Student: The target is a DUF2442 domain-containing protein from unclassified Spirochaetota: MLKIKDIKWVNGYKIKVLFDGNNEKICDLSDFLEKGDFVELKDISLFKQFRNTGLSIEWPNELDLSSDTLFYIGN

The starting nanobody, numbered sequentially like the target, is: EVQLQASGGGLVQPGGSLRLSCAASGISVDSYIMSWYRQAPGKQREVVATITRSGRTYYQDSVEGRFTISRDMAKNTVYLQMNSLKPEDTAVYFCNAFTRSGSRANYWGQGTQVTVSS

Folding the sequences together gives this model.
């Protein structure tokens, strides 16, 4: 799996993900938030409380997305 | 019957400190995702701190480094230590217990008022 160096909030439901090798992508997560448990992250205060695990993005409500998923949907 | 009793609010000057307590009954605080939310007048309720079932903590950017969430499982209580308080921290603070496991459940306590003013 690709390592994630950094994740920063941009605006709305967009994040900027810096991968190993200086590859940077903007990921719009809006579509993920329309279905399943990910609808919980429509609360923007919860959405912004993410953590970079190095191989995923993780939220306090025990949801996550892998680095491979972020790379695929990015830019 | 699940009850979450929040206490510890009050009036403090900027730069001051408060500790909020959320005493739980009917659930164990380590079996739920426990959060502190706040709501200022005319604003939407927002999460400021969370402690997960495993004990991992998360913070809103505006409070990170100033607020600390913790729990005491012997007392079945969750705390929010609030240091370096600012006027923008003025709000009613609520304790929340959430689980997606089994039967999904979302419990709220009554709020406790925090007022930071000179």
């Amino acid at each position: 799996m690709l390592k994630i160096k950094d994740i920063k909030w941009v605006n709305g439901y967009k994040i900027k993900v810096l991968f190993d090798g200086n590859n940077e992508k903007i990921c719009d997560l809006s579509d993920f938030l329309e279905k399943g448990d990910f609808v919980e992250l429509k609360d923007i205060s919860l959405f912004k409380q993410f953590r970079n695990t190095g191989l995923s993005i993780e939220w306090p409500n025990e949801l996550d997305l892998s680095s491979d998923t972020l790379f695929y949907i990015g830019n | 019957e699940v009850q979450l009793q929040a206490s510890g609010g009050g009036l403090v000057q900027p730069g001051g400190s408060l500790r909020l307590s959320c005493a739980a009954s009917g659930i164990s605080v380590d079996s739920y995702i426990m959060s502190w939310y706040r709501q200022a007048p005319g604003k939407q309720r927002e999460v400021v701190a969370t402690i997960t079932r495993s004990g991992r903590t998360y913070y809103q950017d505006s409070v990170e480094g100033r607020f600390t969430i913790s729990r005491d499982m012997a007392k079945n209580t969750v705390y929010l230590q609030m240091n370096s308080l600012k006027p923008e921290d003025t709000a009613v603070y609520f304790c929340n217990a959430f689980t997606r496991s089994g039967s999904r459940a979302n419990y709220w306590g009554q709020g406790t008022q925090v007022t930071v003013s000179s």

All structures and binding effects here are inferred by computation, not measured.

Would the binder hold the target less well with histidine in place of Ile33 and glycine in place of Arg100?

Tutor: Yes, far less well, the predictions say. Originally, Ile33 in CDR1 rests against the target's Asn61 and Glu62. Arg100 in CDR3 forms salt bridges with target Asp37 and Glu40, touches Leu63 and hydrogen-bonds to the Asn61 backbone. The variant has no reliable placement on the target. Glycine offers none of arginine's charge or reach, but either change could be responsible.

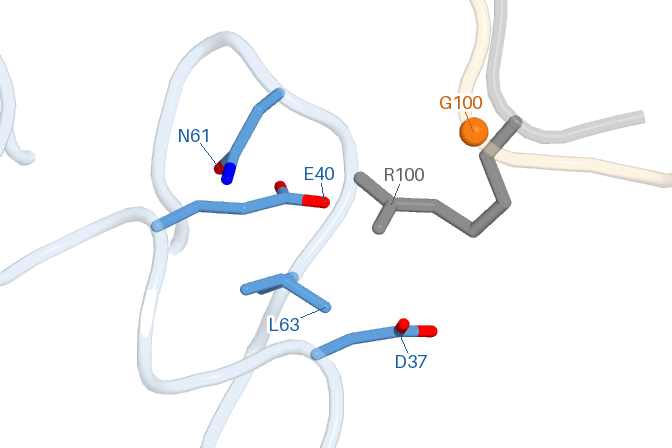
Glycine in place of Arg100, overlaid on the earlier pose near Asp37, Glu40, Asn61 and Leu63, with the old side chain gray, the new residue orange and the target blue. Dashes in these pictures mark polar contacts in a single prediction; the description keeps to bonds found in a majority of the models.

Student: Could phenylalanine in place of Thr50 boost the binder's affinity?

Tutor: No, predicted binding falls sharply. Thr50 in CDR2 sits against the target's Pro60, and with phenylalanine no convincing complex emerges. The ring is probably too large for that space.

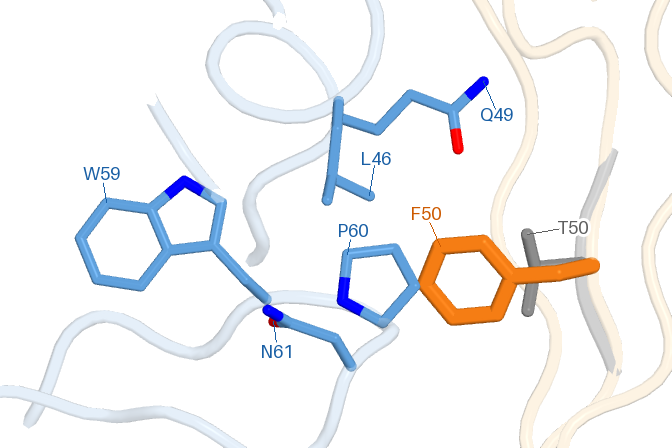
Phenylalanine in place of Thr50, overlaid on the earlier pose near target Leu46, Trp59 and Pro60.

Student: Is the nanobody a poorer binder with glutamate in place of Tyr58 and isoleucine in place of Arg100?

Tutor: Yes, it is predicted to be far poorer. Tyr58 in CDR2 lies against the target's Arg51, Trp59 and Pro60 and hydrogen-bonds to its Glu58. The variant's position is uncertain. It gives up both an aromatic ring and a positive charge, and their effects cannot be separated here.

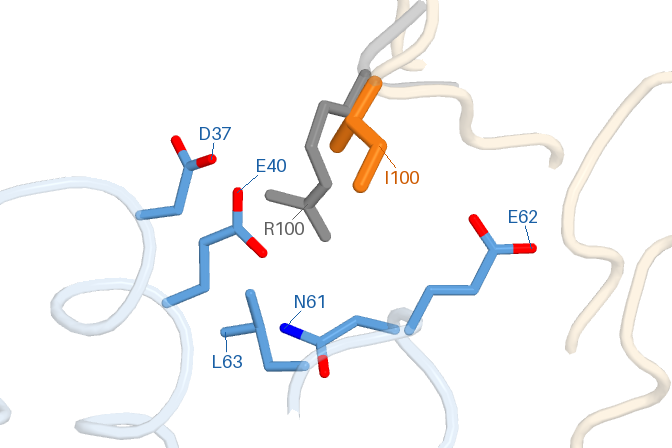
Isoleucine in place of Arg100, overlaid on the earlier pose near target Asp37, Glu40 and Leu63.

Student: How does leucine in place of Tyr58 affect affinity?

Tutor: Computed affinity drops steeply, and no dependable binding arrangement appears. Leucine is hydrophobic but lacks the flat ring and the hydroxyl, which suggests that hydrophobicity alone is insufficient here.

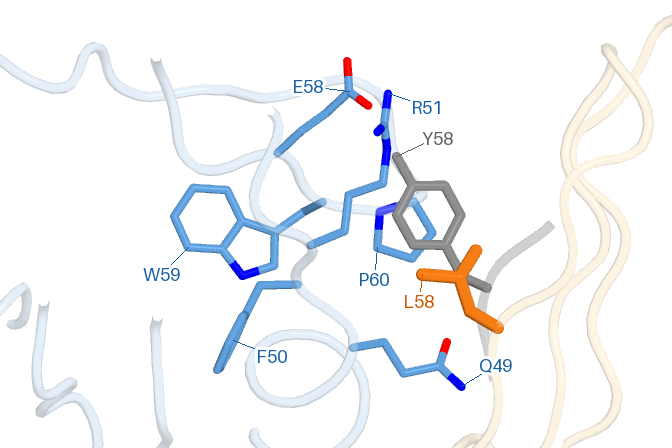
Leucine in place of Tyr58, with target Arg51, Glu58, Trp59 and Pro60.

Student: Is binding lost with isoleucine in place of Thr52 and histidine in place of Arg100?

Tutor: Yes, predicted binding declines greatly, and the variant cannot be placed with confidence. Thr52 in CDR2 only grazes the target's Pro60. Histidine, shorter than arginine and mostly neutral, may serve target Asp37 and Glu40 poorly, though the isoleucine could also hurt.

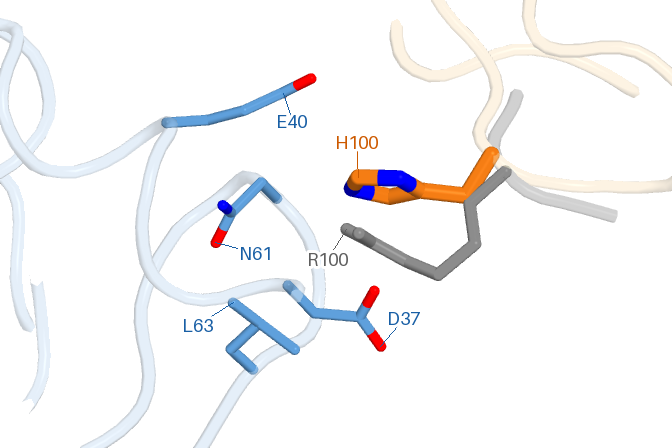
Histidine in place of Arg100, with target Asp37, Glu40, Asn61 and Leu63.

Student: Does serine in place of Ala105 make the binder less effective?

Tutor: No, it is predicted to bind better, and becomes the best design so far. Neither residue at this CDR3 position keeps contact with the target. Elsewhere, binder Thr52 settles against target Glu62, while framework Val47 stops packing against target Gln49. Any benefit seems indirect.

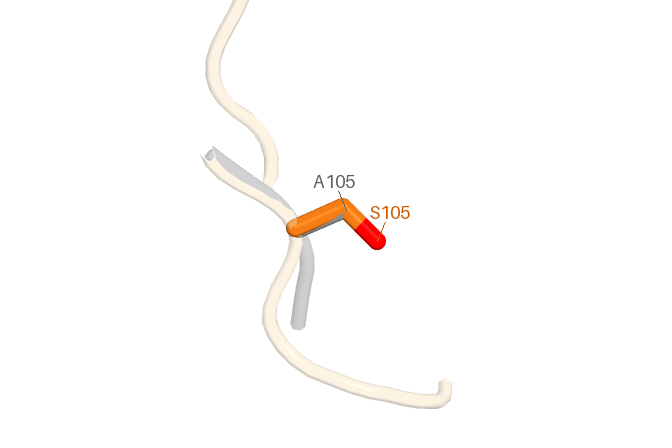
Serine in place of Ala105, with no target residue close enough to draw.

Student: Would that design bind less well with glycine in place of Arg53?

Tutor: Yes, far less well in the predictions. Arg53 in CDR2 holds the target's Glu62 through a salt bridge and a backbone hydrogen bond. Glycine leaves no trustworthy complex, perhaps because it removes the charge and loosens the loop.

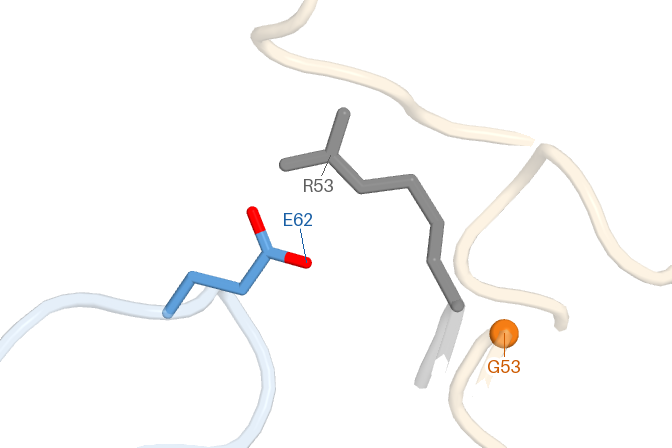
Glycine in place of Arg53, with target Glu62.

Student: Could tyrosine in place of Arg100 strengthen binding?

Tutor: No, it is expected to weaken binding greatly, and the binder's placement becomes unclear. Tyrosine has bulk and can hydrogen-bond, but cannot form salt bridges with target Asp37 and Glu40, so charge probably matters.

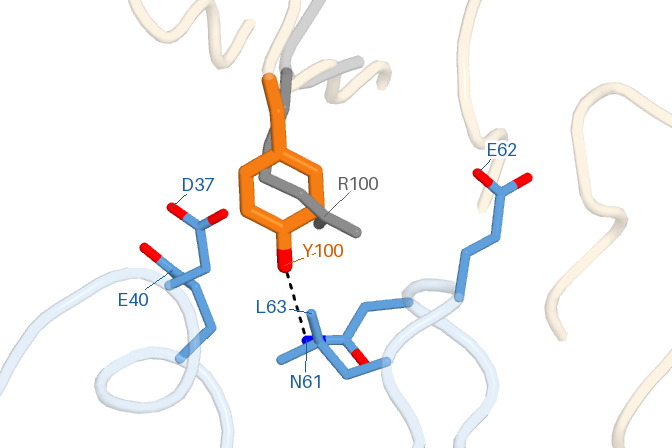
Tyrosine in place of Arg100, with target Asp37, Glu40, Asn61 and Leu63.

Student: Does asparagine in place of Ser103 give a poorer binder?

Tutor: No, a better one by prediction, so Asn103 joins Ser105 in the best design so far. This CDR3 position has no lasting contact with the target before or after, so contacts do not explain the gain.

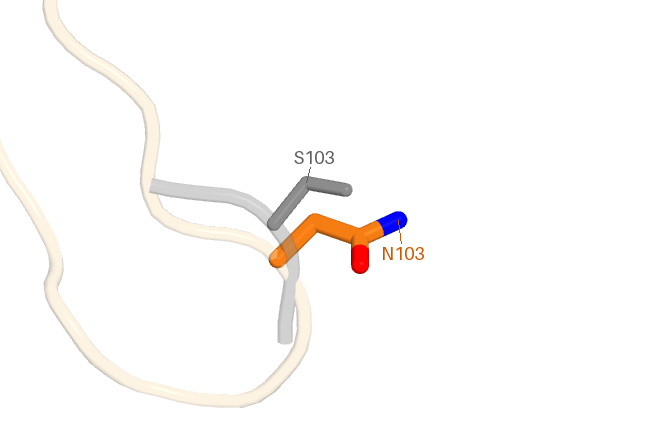
Asparagine in place of Ser103, with no target residue close enough to draw.

Student: What happens to affinity with arginine in place of Tyr59 and glutamine in place of Ser105?

Tutor: Predicted affinity increases, and both changes carry forward. Binder position 59 in CDR2 just brushes the target's Gln49 with either side chain, and position 105 still has no stable contact. The cause is unclear, and neither change can take the credit alone.

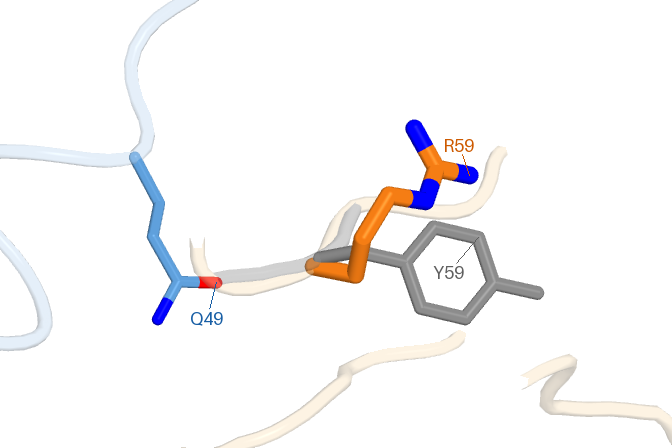
Arginine in place of Tyr59, with target Gln49.

Student: Is binding lost with tyrosine in place of Arg56?

Tutor: No, predicted binding stays about level, and the best design so far keeps Arg56. This CDR2 arginine leans on the target's Arg51 despite their like charges. Tyrosine keeps the packing without the repulsion, while binder Tyr58 gains a hydrogen bond to that arginine. Binder Arg100 also recovers its salt bridge to target Asp37, which the best design so far lacks. These apparent gains bring no clear advantage.

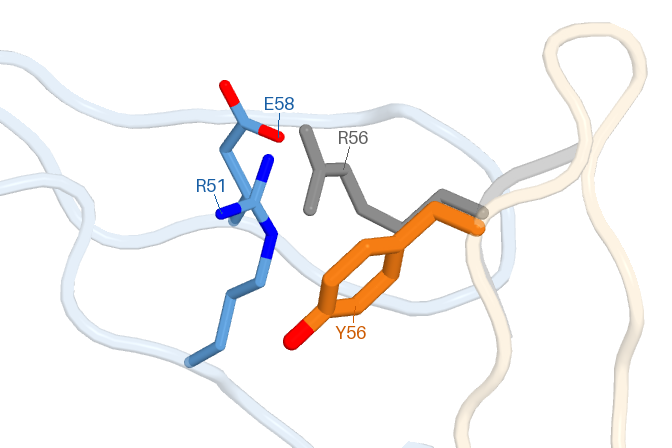
Tyrosine in place of Arg56, with target Arg51 and Glu58.

Student: Does leucine in place of Arg104 render the binder less effective?

Tutor: Yes, far less effective, as modelled. Arg104 in CDR3 forms salt bridges with the target's Asp37 and Glu40, whereas leucine hardly reaches Glu40. Binder Arg100 picks up a bridge to Asp37, but this acidic patch appears to need both positive charges.

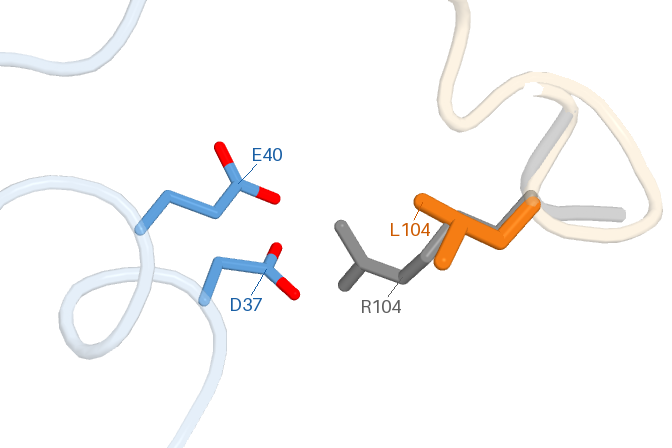
Leucine in place of Arg104, with target Asp37 and Glu40.

Student: Would the nanobody bind less well with asparagine in place of Tyr58?

Tutor: Yes, a large loss is predicted. In the best design so far, Tyr58 covers target Arg51, Trp59 and Pro60 and hydrogen-bonds to the Trp59 backbone. Asparagine touches only Gln49 and Pro60. Binder Val47 trades its backbone hydrogen bonds with target Ser45 and Gln49 for one with Asp43, and binder Thr52 leaves target Glu62. New links from binder Glu46 and Asp61 to target Ser45 and Lys48, respectively, do not compensate. Without the ring, the binder seems to shift.

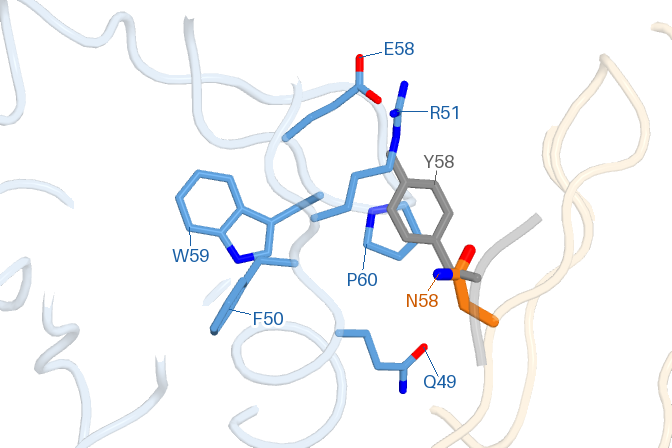
Asparagine in place of Tyr58, with target Gln49, Arg51, Trp59 and Pro60.

Student: Could serine in place of both Thr50 and Arg100 boost binding?

Tutor: No, computed binding is much weaker, with no reliable complex. The changes trim the side chain against target Pro60 and remove a charge facing target Glu40. This trial alone cannot divide the blame.

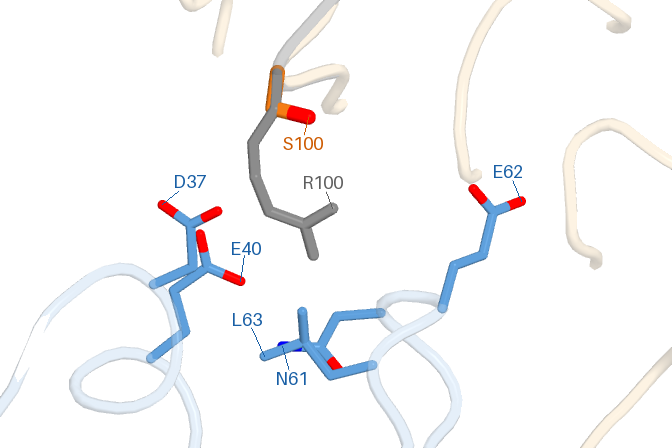
Serine in place of Arg100, overlaid on the earlier pose near target Asp37, Glu40 and Leu63.

Student: Is it a poorer binder with only serine in place of Thr50?

Tutor: Yes, it is predicted to be poorer. Serine only skims the target's Pro60, although binder Arg100 gains a salt bridge to target Asp37. Threonine's methyl group probably fills a small space that serine leaves open and phenylalanine overfills.

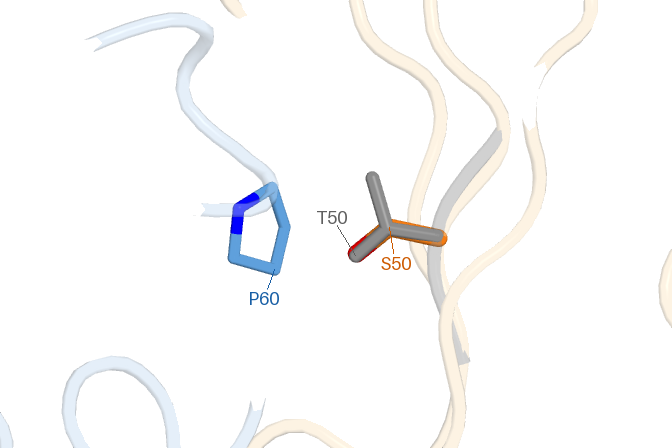
Serine in place of Thr50, with target Pro60.

Student: What is the effect on affinity of serine in place of Tyr58?

Tutor: Predicted affinity decreases greatly. Serine touches and hydrogen-bonds to the target's Gln49, abandoning Arg51, Trp59 and Pro60. As with asparagine, binder Val47 switches its backbone bonding to target Asp43, and binder Thr52 loses target Glu62. New polar contacts apparently cannot replace the ring's broad packing.

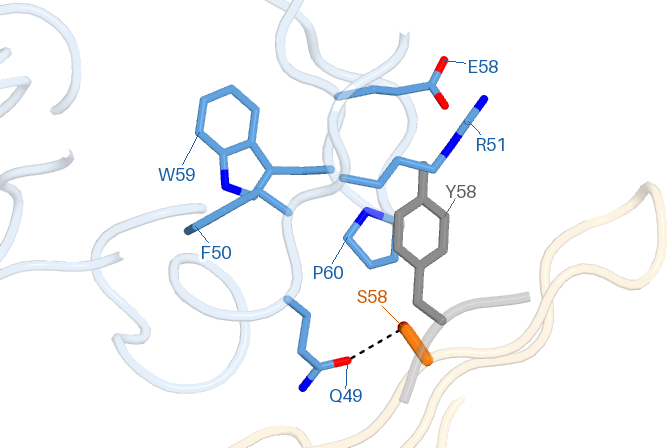
Serine in place of Tyr58, with target Gln49, Arg51, Trp59 and Pro60.

Student: Is binding lost with asparagine in place of Tyr58 and aspartate in place of Arg59?

Tutor: Yes, modelled binding declines steeply, and no clear placement remains. Asparagine alone is already very costly, so the effect of reversing the charge at position 59, which scarcely meets target Gln49, is uncertain.

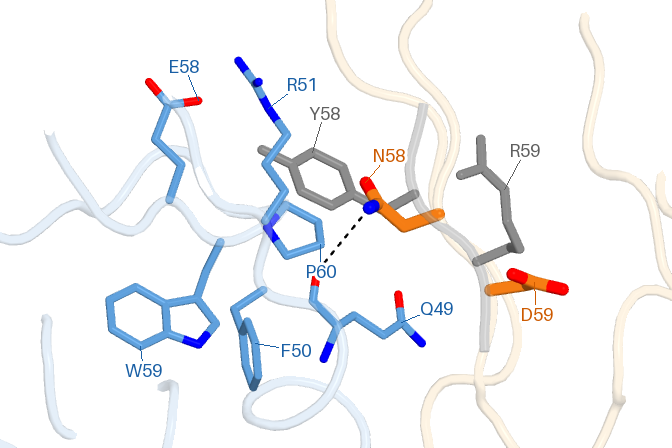
Asparagine in place of Tyr58 and aspartate in place of Arg59, with target Gln49, Arg51, Trp59 and Pro60.

Student: Does serine in place of Arg100, by itself, make the binder less effective?

Tutor: Yes, far less effective by prediction, with no convincing complex even though Thr50 is intact. Serine is uncharged and presumably too short to span target Asp37, Glu40, Asn61 and Leu63 as arginine does.

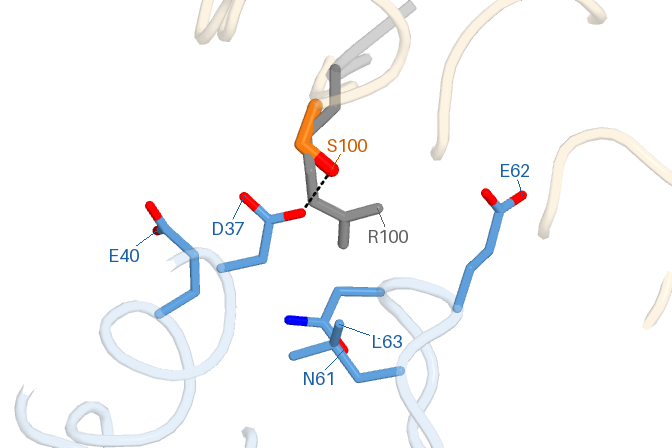
Serine in place of Arg100, with target Asp37, Glu40, Asn61 and Leu63.

Student: Would the nanobody bind less well with histidine in place of Phe98?

Tutor: Yes, predicted binding is far weaker. Phe98 in CDR3 presses against the target's Glu40. Histidine hydrogen-bonds to it instead, while binder Arg100 loses its salt bridge to Glu40 and its packing against target Asp37. The new bond may displace more valuable interactions.

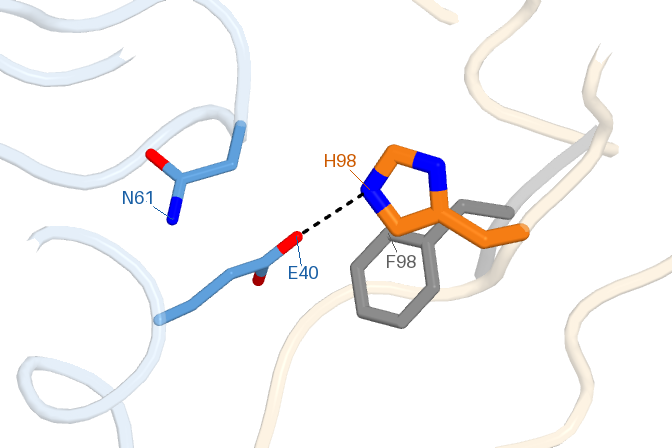
Histidine in place of Phe98, with target Glu40 and Asn61.

Student: Which design is best overall?

Tutor: The one with arginine in place of Tyr59, asparagine in place of Ser103 and glutamine in place of Ala105. It is predicted to bind far better than the start, with a confidently modelled interface: EVQLQASGGGLVQPGGSLRLSCAASGISVDSYIMSWYRQAPGKQREVVATITRSGRTYRQDSVEGRFTISRDMAKNTVYLQMNSLKPEDTAVYFCNAFTRSGNRQNYWGQGTQVTVSS

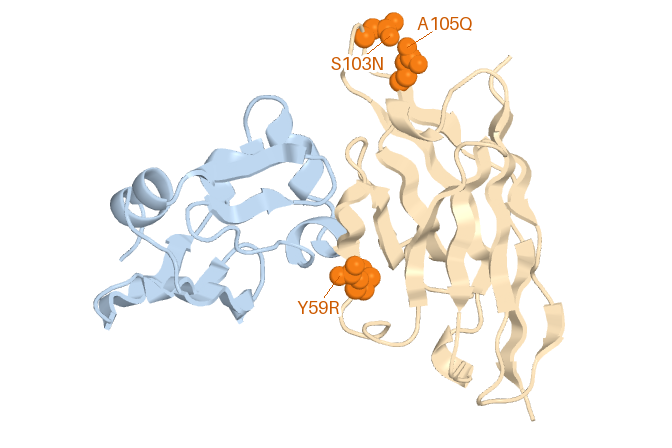
The final complex, with the target pale blue, the binder pale orange and side chains that differ from the start as orange spheres.

Student: What does this target want from a binder?

Tutor: The predictions favor long, positive side chains facing its acidic residues: binder Arg100 and Arg104 at target Asp37 and Glu40, and binder Arg53 at target Glu62. They also favor well-fitted packing, with the binder's aromatic Tyr58 across target Arg51, Trp59 and Pro60, its compact Thr50 against Pro60, and its nonpolar Phe98 against Glu40. Binder Ile33, Val47 and Thr52 add contacts, though none is tested alone, and position 56 accepts arginine or tyrosine.

They disfavor removing those three salt-bridging arginines, giving up the ring at 58, resizing residue 50 or putting a polar ring at 98. The predicted gains come from keeping that core and varying positions with little or no target contact, here 59, 103 and 105.